Mutating a nanobody against ACR

The target is ACR from Actinomycetota: MSESIDFGSVTHFTVGTLGEPGHRVFLLQAGSGSLILTVKVEKTQVLALIQGLAAAVEELPRPHELAGDQVLIGDLTPQWVVGSIEIEVDSITELIEVELEELVAEDEEPDSARFIITREQAAQFAITATRLVERGRPPCPLCGYPLDPEGHSCPRTNGHRAPSL

The starting nanobody, numbered sequentially like the target: EVQLVESGGGLVQPGGSLRLSCAASGFLLFLRRMSWVRQAPGKGLEWVADINDNGEIKYYVDSVKGRFTISRDNAKKSLYLQMNSLRAEDTAVYYCARPPRGPRGSPNVDHRGQGTLVTVSS

Co-folded model of the target and the binder:
Amino acid sequence: MSESIDFGSVTHFTVGTLGEPGHRVFLLQAGSGSLILTVKVEKTQVLALIQGLAAAVEELPRPHELAGDQVLIGDLTPQWVVGSIEIEVDSITELIEVELEELVAEDEEPDSARFIITREQAAQFAITATRLVERGRPPCPLCGYPLDPEGHSCPRTNGHRAPSL
Amino acid sequence: EVQLVESGGGLVQPGGSLRLSCAASGFLLFLRRMSWVRQAPGKGLEWVADINDNGEIKYYVDSVKGRFTISRDNAKKSLYLQMNSLRAEDTAVYYCARPPRGPRGSPNVDHRGQGTLVTVSS
């Protein structure tokens, strides 16, 4: 049996990863207080969200102040896997509506979630998600900077070889 | 300034094929579900097919399953309908449409183009 949940305006909206480098799972969270939706998304969906939320923010007055970076919280077991994402900008309220729909087999009814975010939350999510995608590589054991097959500038090598992939 | 422009219609014999195209502008195509709807002579709008934002999830009205394929190319801001094994009852004006948020399979739409006529006749 499918469920459609309208969270209204949310205070928590972020993306993060779980698991090991090269096999990371992207999770998206939205909600308020104790009601937090955790769902699985694909990297390509995160990339689409970065582009779409940035474009939505461009349709609205410049954000006054970016929200602080948010991290995944609570139970990180995803409730379902996202199949579809839709965004709509309301230029009158200056709010952005997001709808997520579950990926299901043919003839099944998907679960869905709808929530409203501010242009500040959208801008911060895009920044957070961009950094997350760029930092998907494993960290250097010496300095924590993401490893690159071609190496990196490692401040802890003291002139010796930097760790690489 | 949403714009949707359909093309590719024409006269075709039963059993033939046509490929409809739709050029979209003025909105974030890659983050919206899109539809094809049609209007046969003397009838109301009928929903034909839906495709989700990334093109991986597709739904069809029963009468066209196995014959029609909806697709999209988000980089080109385009929506397509490949129509095979056409029948006389497929004769209609076909519209590329942006459906309202909500349940799938509704012929209600936020925006549609001017349409492209498909005539299936001997």

All structures and binding effects here come from computation rather than measurement.

1. Does predicted binding survive L31M intact? Yes, and it improves. In the binder's CDR1 loop, L31 rests against target A48, G52 and I87, sharing a backbone hydrogen bond with I87. Methionine keeps all this and also reaches target I85, perhaps because it is longer and more flexible. Elsewhere, binder Y59 and K65 pick up target E106. This mutant becomes the parent sequence, on which further mutations are built and judged.

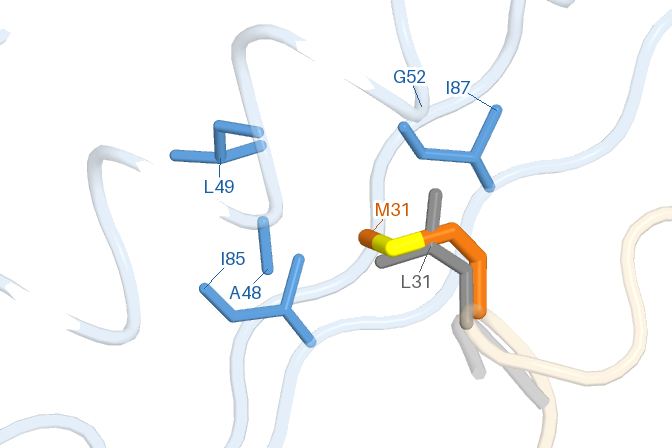
L31M near target A48, G52, I85 and I87, with the old side chain gray, the new one orange and target residues blue. Each close-up shows one of several predicted models, with close polar atoms joined by dashes; the description keeps to bonds found in a majority of the models.

2. Is R32F predicted to be beneficial, detrimental or neutral? Strongly detrimental. Binder R32 forms salt bridges with E86 and E88 on a target strand, and the mutant has no reliable bound structure. Phenylalanine cannot pair with these acids, which probably explains the loss.

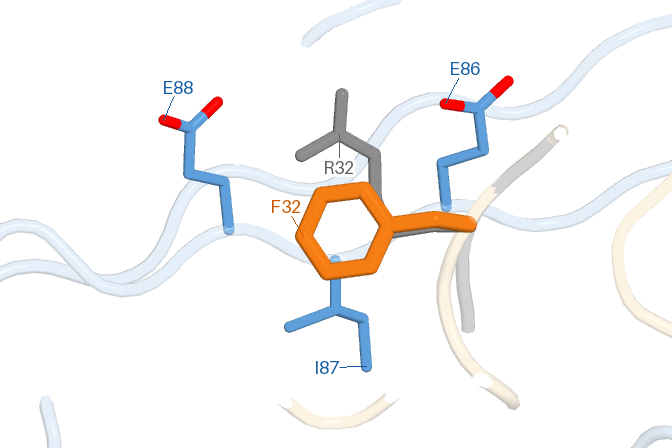
R32F overlaid on the parent pose, beside target E86, I87 and E88.

3. Is the R101I mutant expected to bind less well than the parent sequence? Yes, far less well. Binder R101, in CDR3, makes salt bridges with target E97 and E99, despite lying against the target's positive R114. With isoleucine the nanobody docks differently, placing that residue against target I50. Losing the charge likely releases the loop from the acidic patch.

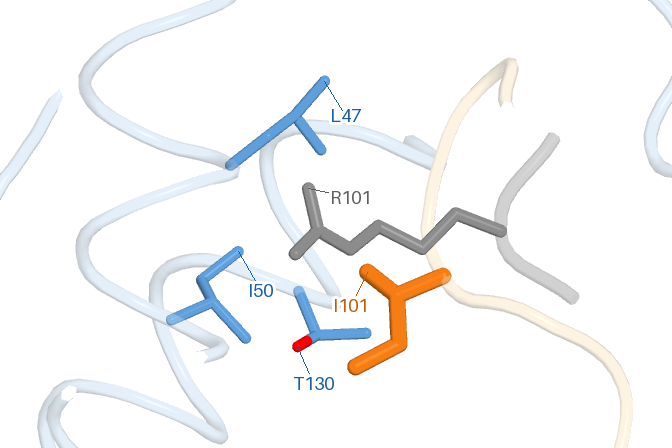
R101I near target L47, I50 and T130, with the parent overlaid on the new pose.

4. What is the computed outcome of P103V? Improved binding. Neither residue at this CDR3 position keeps steady contact with the target. However, binder R33 gains a backbone hydrogen bond to target E86 and a salt bridge with target E101, while binder R101 trades packing against target R114 for E86. Removing proline's rigid ring may let the loop settle more favorably. P103V joins the parent sequence.

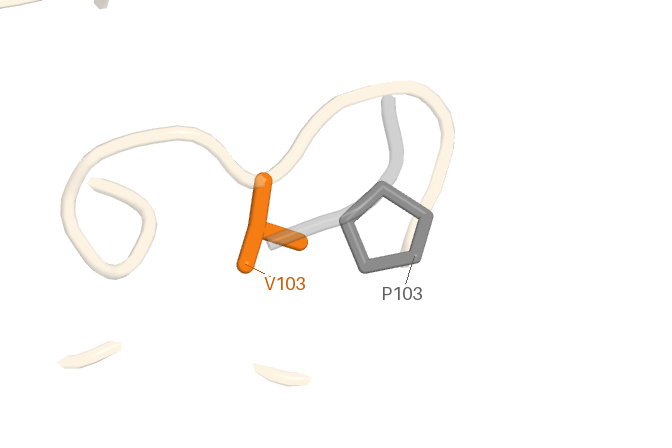
P103V, with the parent overlaid on the new pose and no target residue near enough to draw.

5. With V103 in place, is R101I predicted to strengthen or weaken binding? To weaken it sharply. Binder R101 now pairs with target E88, E97 and E99. Isoleucine gives up those salt bridges and again ends up against target I50 in a different pose, so the altered loop does not compensate.

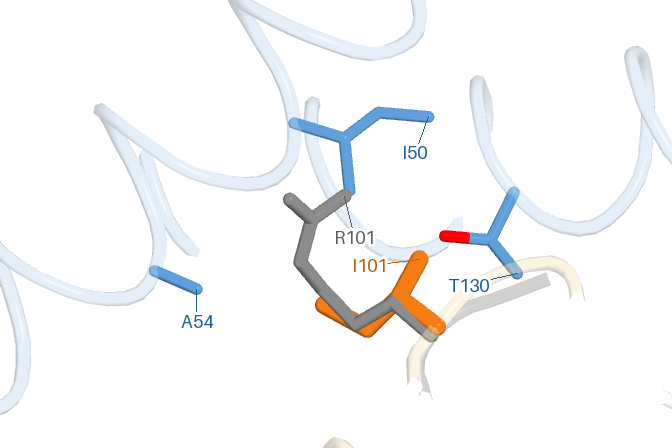
R101I near target I50, A54 and T130, with the parent overlaid on the new pose.

6. Does modelled binding survive L28W+R33P+N54Y? No, it weakens greatly, leaving no dependable pose. Binder L28 only grazes target G52, A55 and E59, and binder N54 brushes target Q45 and G83. Binder R33 has more to lose, since proline cannot replace its salt bridges to target E86 and E101. The two bulky aromatics could also interfere, so no single mutation can be blamed.

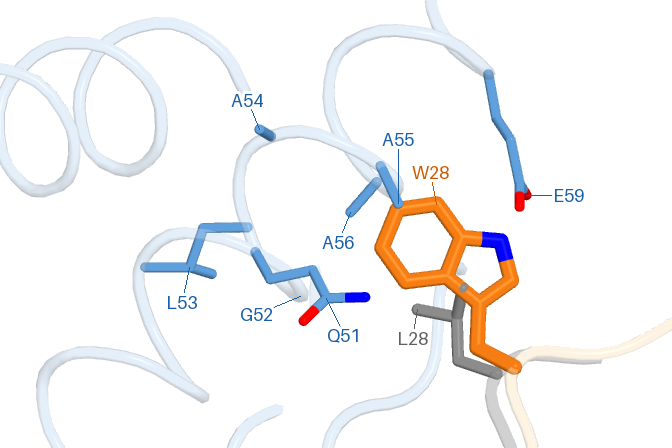
L28W overlaid on the parent pose, near target G52, A55, A56 and E59.

7. Is the reversion M31L computed to be beneficial, detrimental or neutral? Detrimental. Leucine retains methionine's contacts with target A48, I85 and I87 and even adds L49 and G52, so local contacts do not explain the drop. The cost may lie elsewhere: binder R33 loses its backbone bond to target E86 and its salt bridge to target E101, and binder R101 stops resting on target E86.

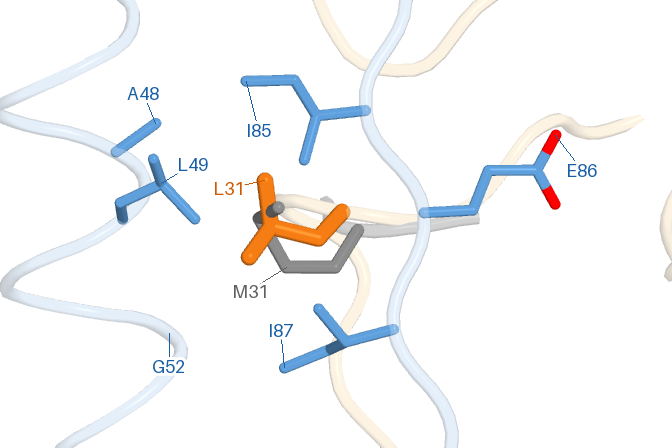
M31L among target A48, L49, G52, I85 and I87.

8. Is the L28E mutant predicted to bind less well than the parent sequence? Yes, much less well, and its placement becomes uncertain. Binder L28 lightly touches G52, A55 and E59 on a target helix. Glutamate would bring a negative charge to a partly nonpolar surface beside another acid, a plausible source of trouble even at so light a contact.

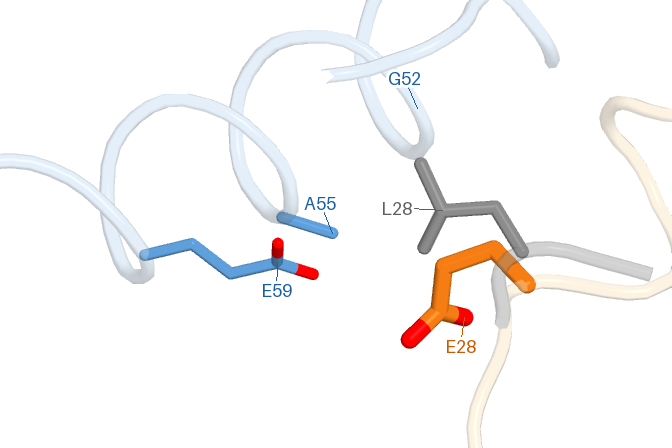
L28E overlaid on the parent pose, beside target G52, A55 and E59.

9. What does R101L do to predicted binding? It impairs it severely, and no trustworthy pose emerges. Like isoleucine, leucine cannot make binder R101's salt bridges to target E88, E97 and E99. This parent sequence appears to depend on them.

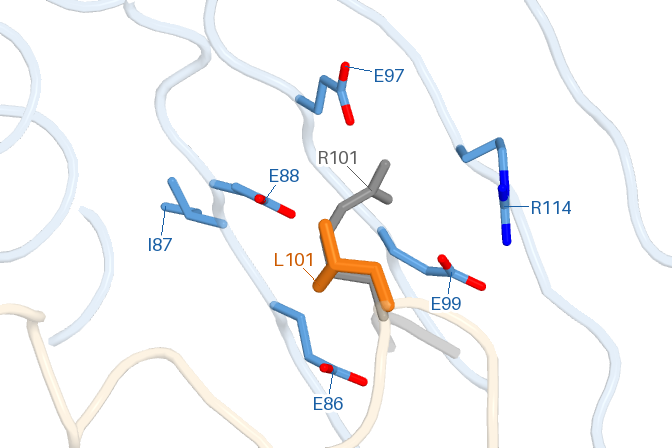
R101L overlaid on the parent pose, near target E88, E97, E99 and R114.

10. Does computed binding hold up under M31L+R101L+N108D? No, it falls steeply, with no reliable docking. The first two mutations each hurt alone, one altering the packing by target I85 and I87, the other removing salt bridges. Binder N108 has no stable target contact. Aspartate there fails to rescue the pair, though its own effect is unknown.

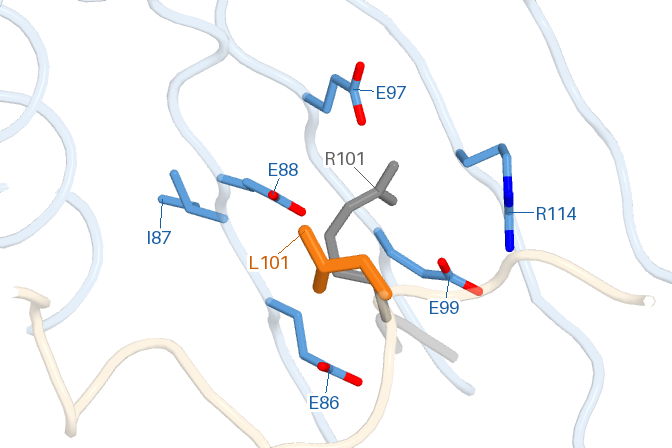
R101L from the triple mutant, overlaid on the parent pose near target E88, E97, E99 and R114.

11. Is D53F+R101L+G105R predicted to be beneficial, detrimental or neutral? Beneficial. In CDR2, binder F53 gives up aspartate's hydrogen bond to the target I85 backbone but still lies against S84 and I85. Binder L101 loses arginine's salt bridges, yet nestles against target E86, E88 and E97 and makes a backbone hydrogen bond to target R114, whose charge it no longer opposes. Binder R105 hydrogen-bonds to the target E106 backbone, where glycine had no lasting contact. Elsewhere, binder L28 settles on target A55, and binder D110 comes near the like-charged target E88. Since R101L alone is harmful, one or both companions presumably help accommodate it. All three mutations enter the parent sequence.

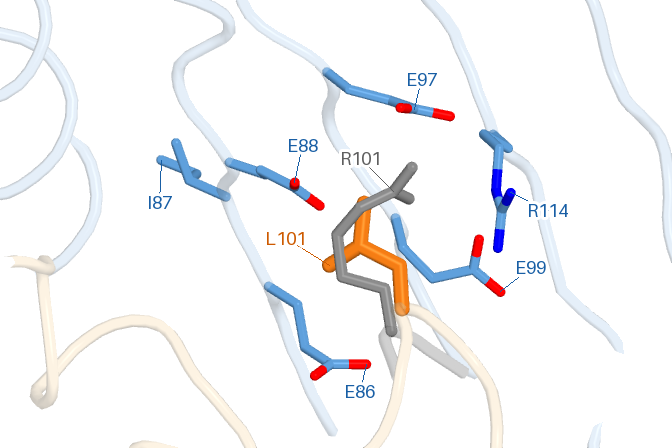
R101L among target E86, E88, E97, E99 and R114.

12. Is L29F expected to strengthen or weaken binding? Neither; predicted binding stays about the same. Neither side chain steadily engages the target, which may be why the larger ring is tolerated, although neighboring binder L28 loses its packing against target A55. The mutation is not carried forward.

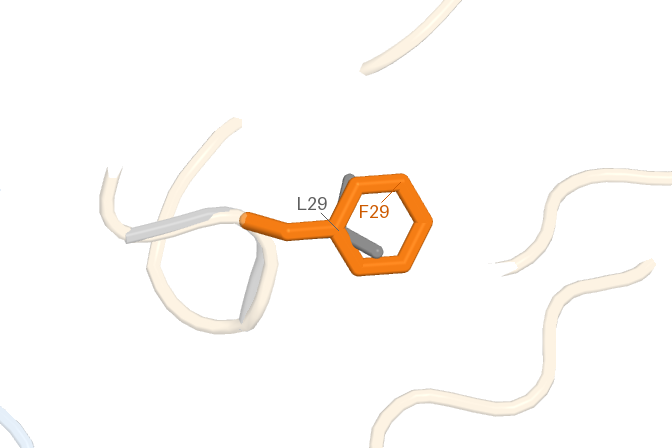
L29F, with no target residue near enough to draw.

13. Does predicted binding survive F53L intact? No, it weakens greatly. Leucine keeps target I85 but loses S84, which both phenylalanine and the earlier aspartate touch. Binder M31 also slips off target A48 and I85, and binder N52 loses its hydrogen bond to the target G83 backbone. New contacts from binder F30 to target A55 and binder R98 to target E88 do not compensate. Leucine's shape seems to seat this region poorly.

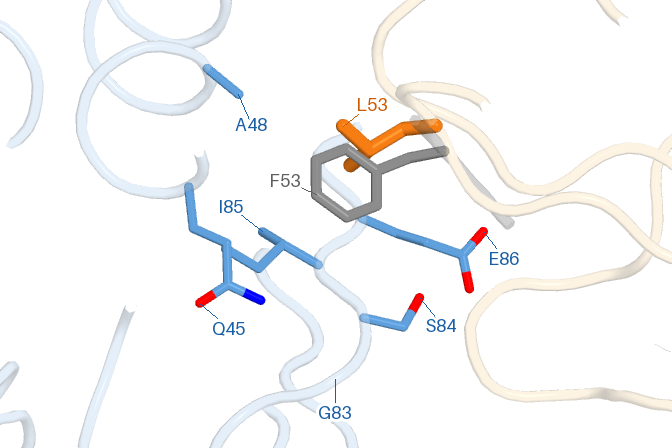
F53L near target A48, G83, S84 and I85.

14. Is N52F+Y59H+L101I modelled as beneficial, detrimental or neutral? Highly detrimental, with no convincing bound arrangement. Phenylalanine lacks the amide that binder N52 offers to target G83 and S84. Histidine shrinks the ring resting on target E106, and isoleucine shifts the branch point of the side chain lying against target E86, E88 and E97. Any of these could contribute.

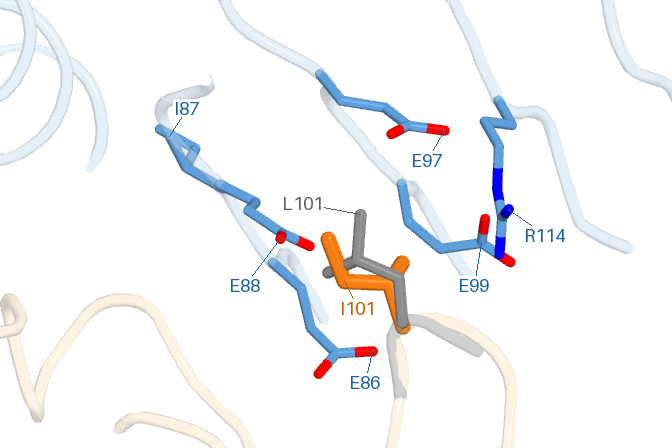
L101I overlaid on the parent pose, near target E86, E88, E97 and R114.

15. Is the M31F+F53W+R104I mutant predicted to bind less well than the parent sequence? Yes, far less well, and it cannot be placed reliably. Binder M31 and F53 both touch target I85, so enlarging both may crowd that spot. R104I also removes salt bridges to target E101 and E109 and changes the side chain against target P110. These effects cannot be separated here.

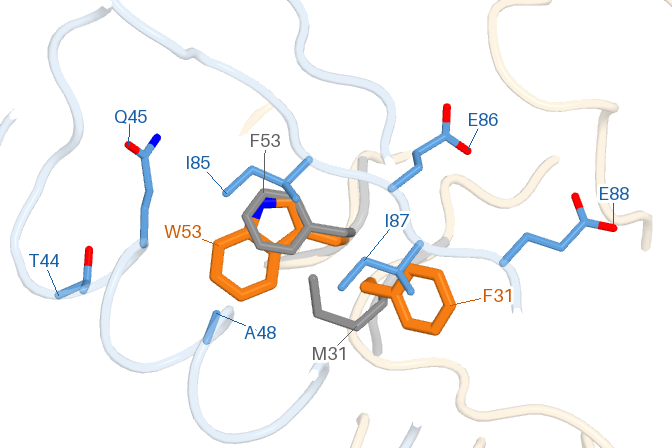
M31F and F53W overlaid on the parent pose, near target Q45, A48, I85 and I87.

The best design is mutant 11, which carries L31M+D53F+R101L+P103V+G105R and is predicted to bind far better than the start, with a confidently modelled interface. Its sequence is: EVQLVESGGGLVQPGGSLRLSCAASGFLLFMRRMSWVRQAPGKGLEWVADINFNGEIKYYVDSVKGRFTISRDNAKKSLYLQMNSLRAEDTAVYYCARPPLGVRRSPNVDHRGQGTLVTVSS

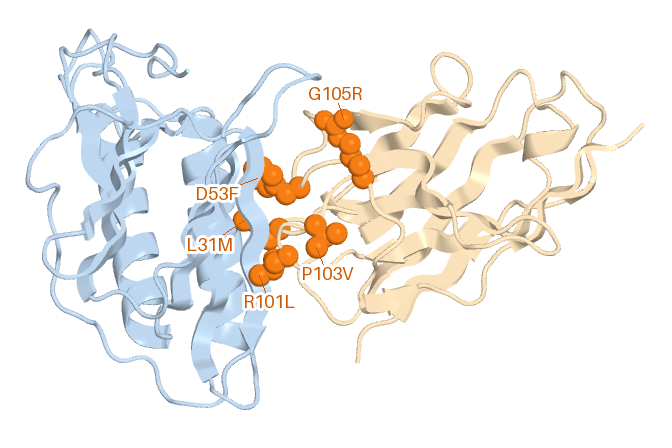
The final complex, with the target pale blue, the binder pale orange and side chains that differ from the start as orange spheres.

What does ACR want from a binder? The predictions favor nonpolar side chains against the target helix around A48 to A56 and the neighboring strand at S84 to I87. On the binder, that means L28, F30, F53 and methionine rather than leucine at 31, supported by hydrogen bonds from N52 and the M31 backbone. They also favor positive charge facing the target's glutamates, supplied by binder R32, R33, K65 and R104.

In CDR3, the predictions prefer valine to proline at binder position 103. Binder position 101 depends on context: arginine is favored alongside D53 and G105, while leucine does well only in the company of F53 and R105. The binder changes to avoid are an acid at 28, phenylalanine at 32, leucine at 53, and an unaccompanied swap of R101 for leucine or isoleucine.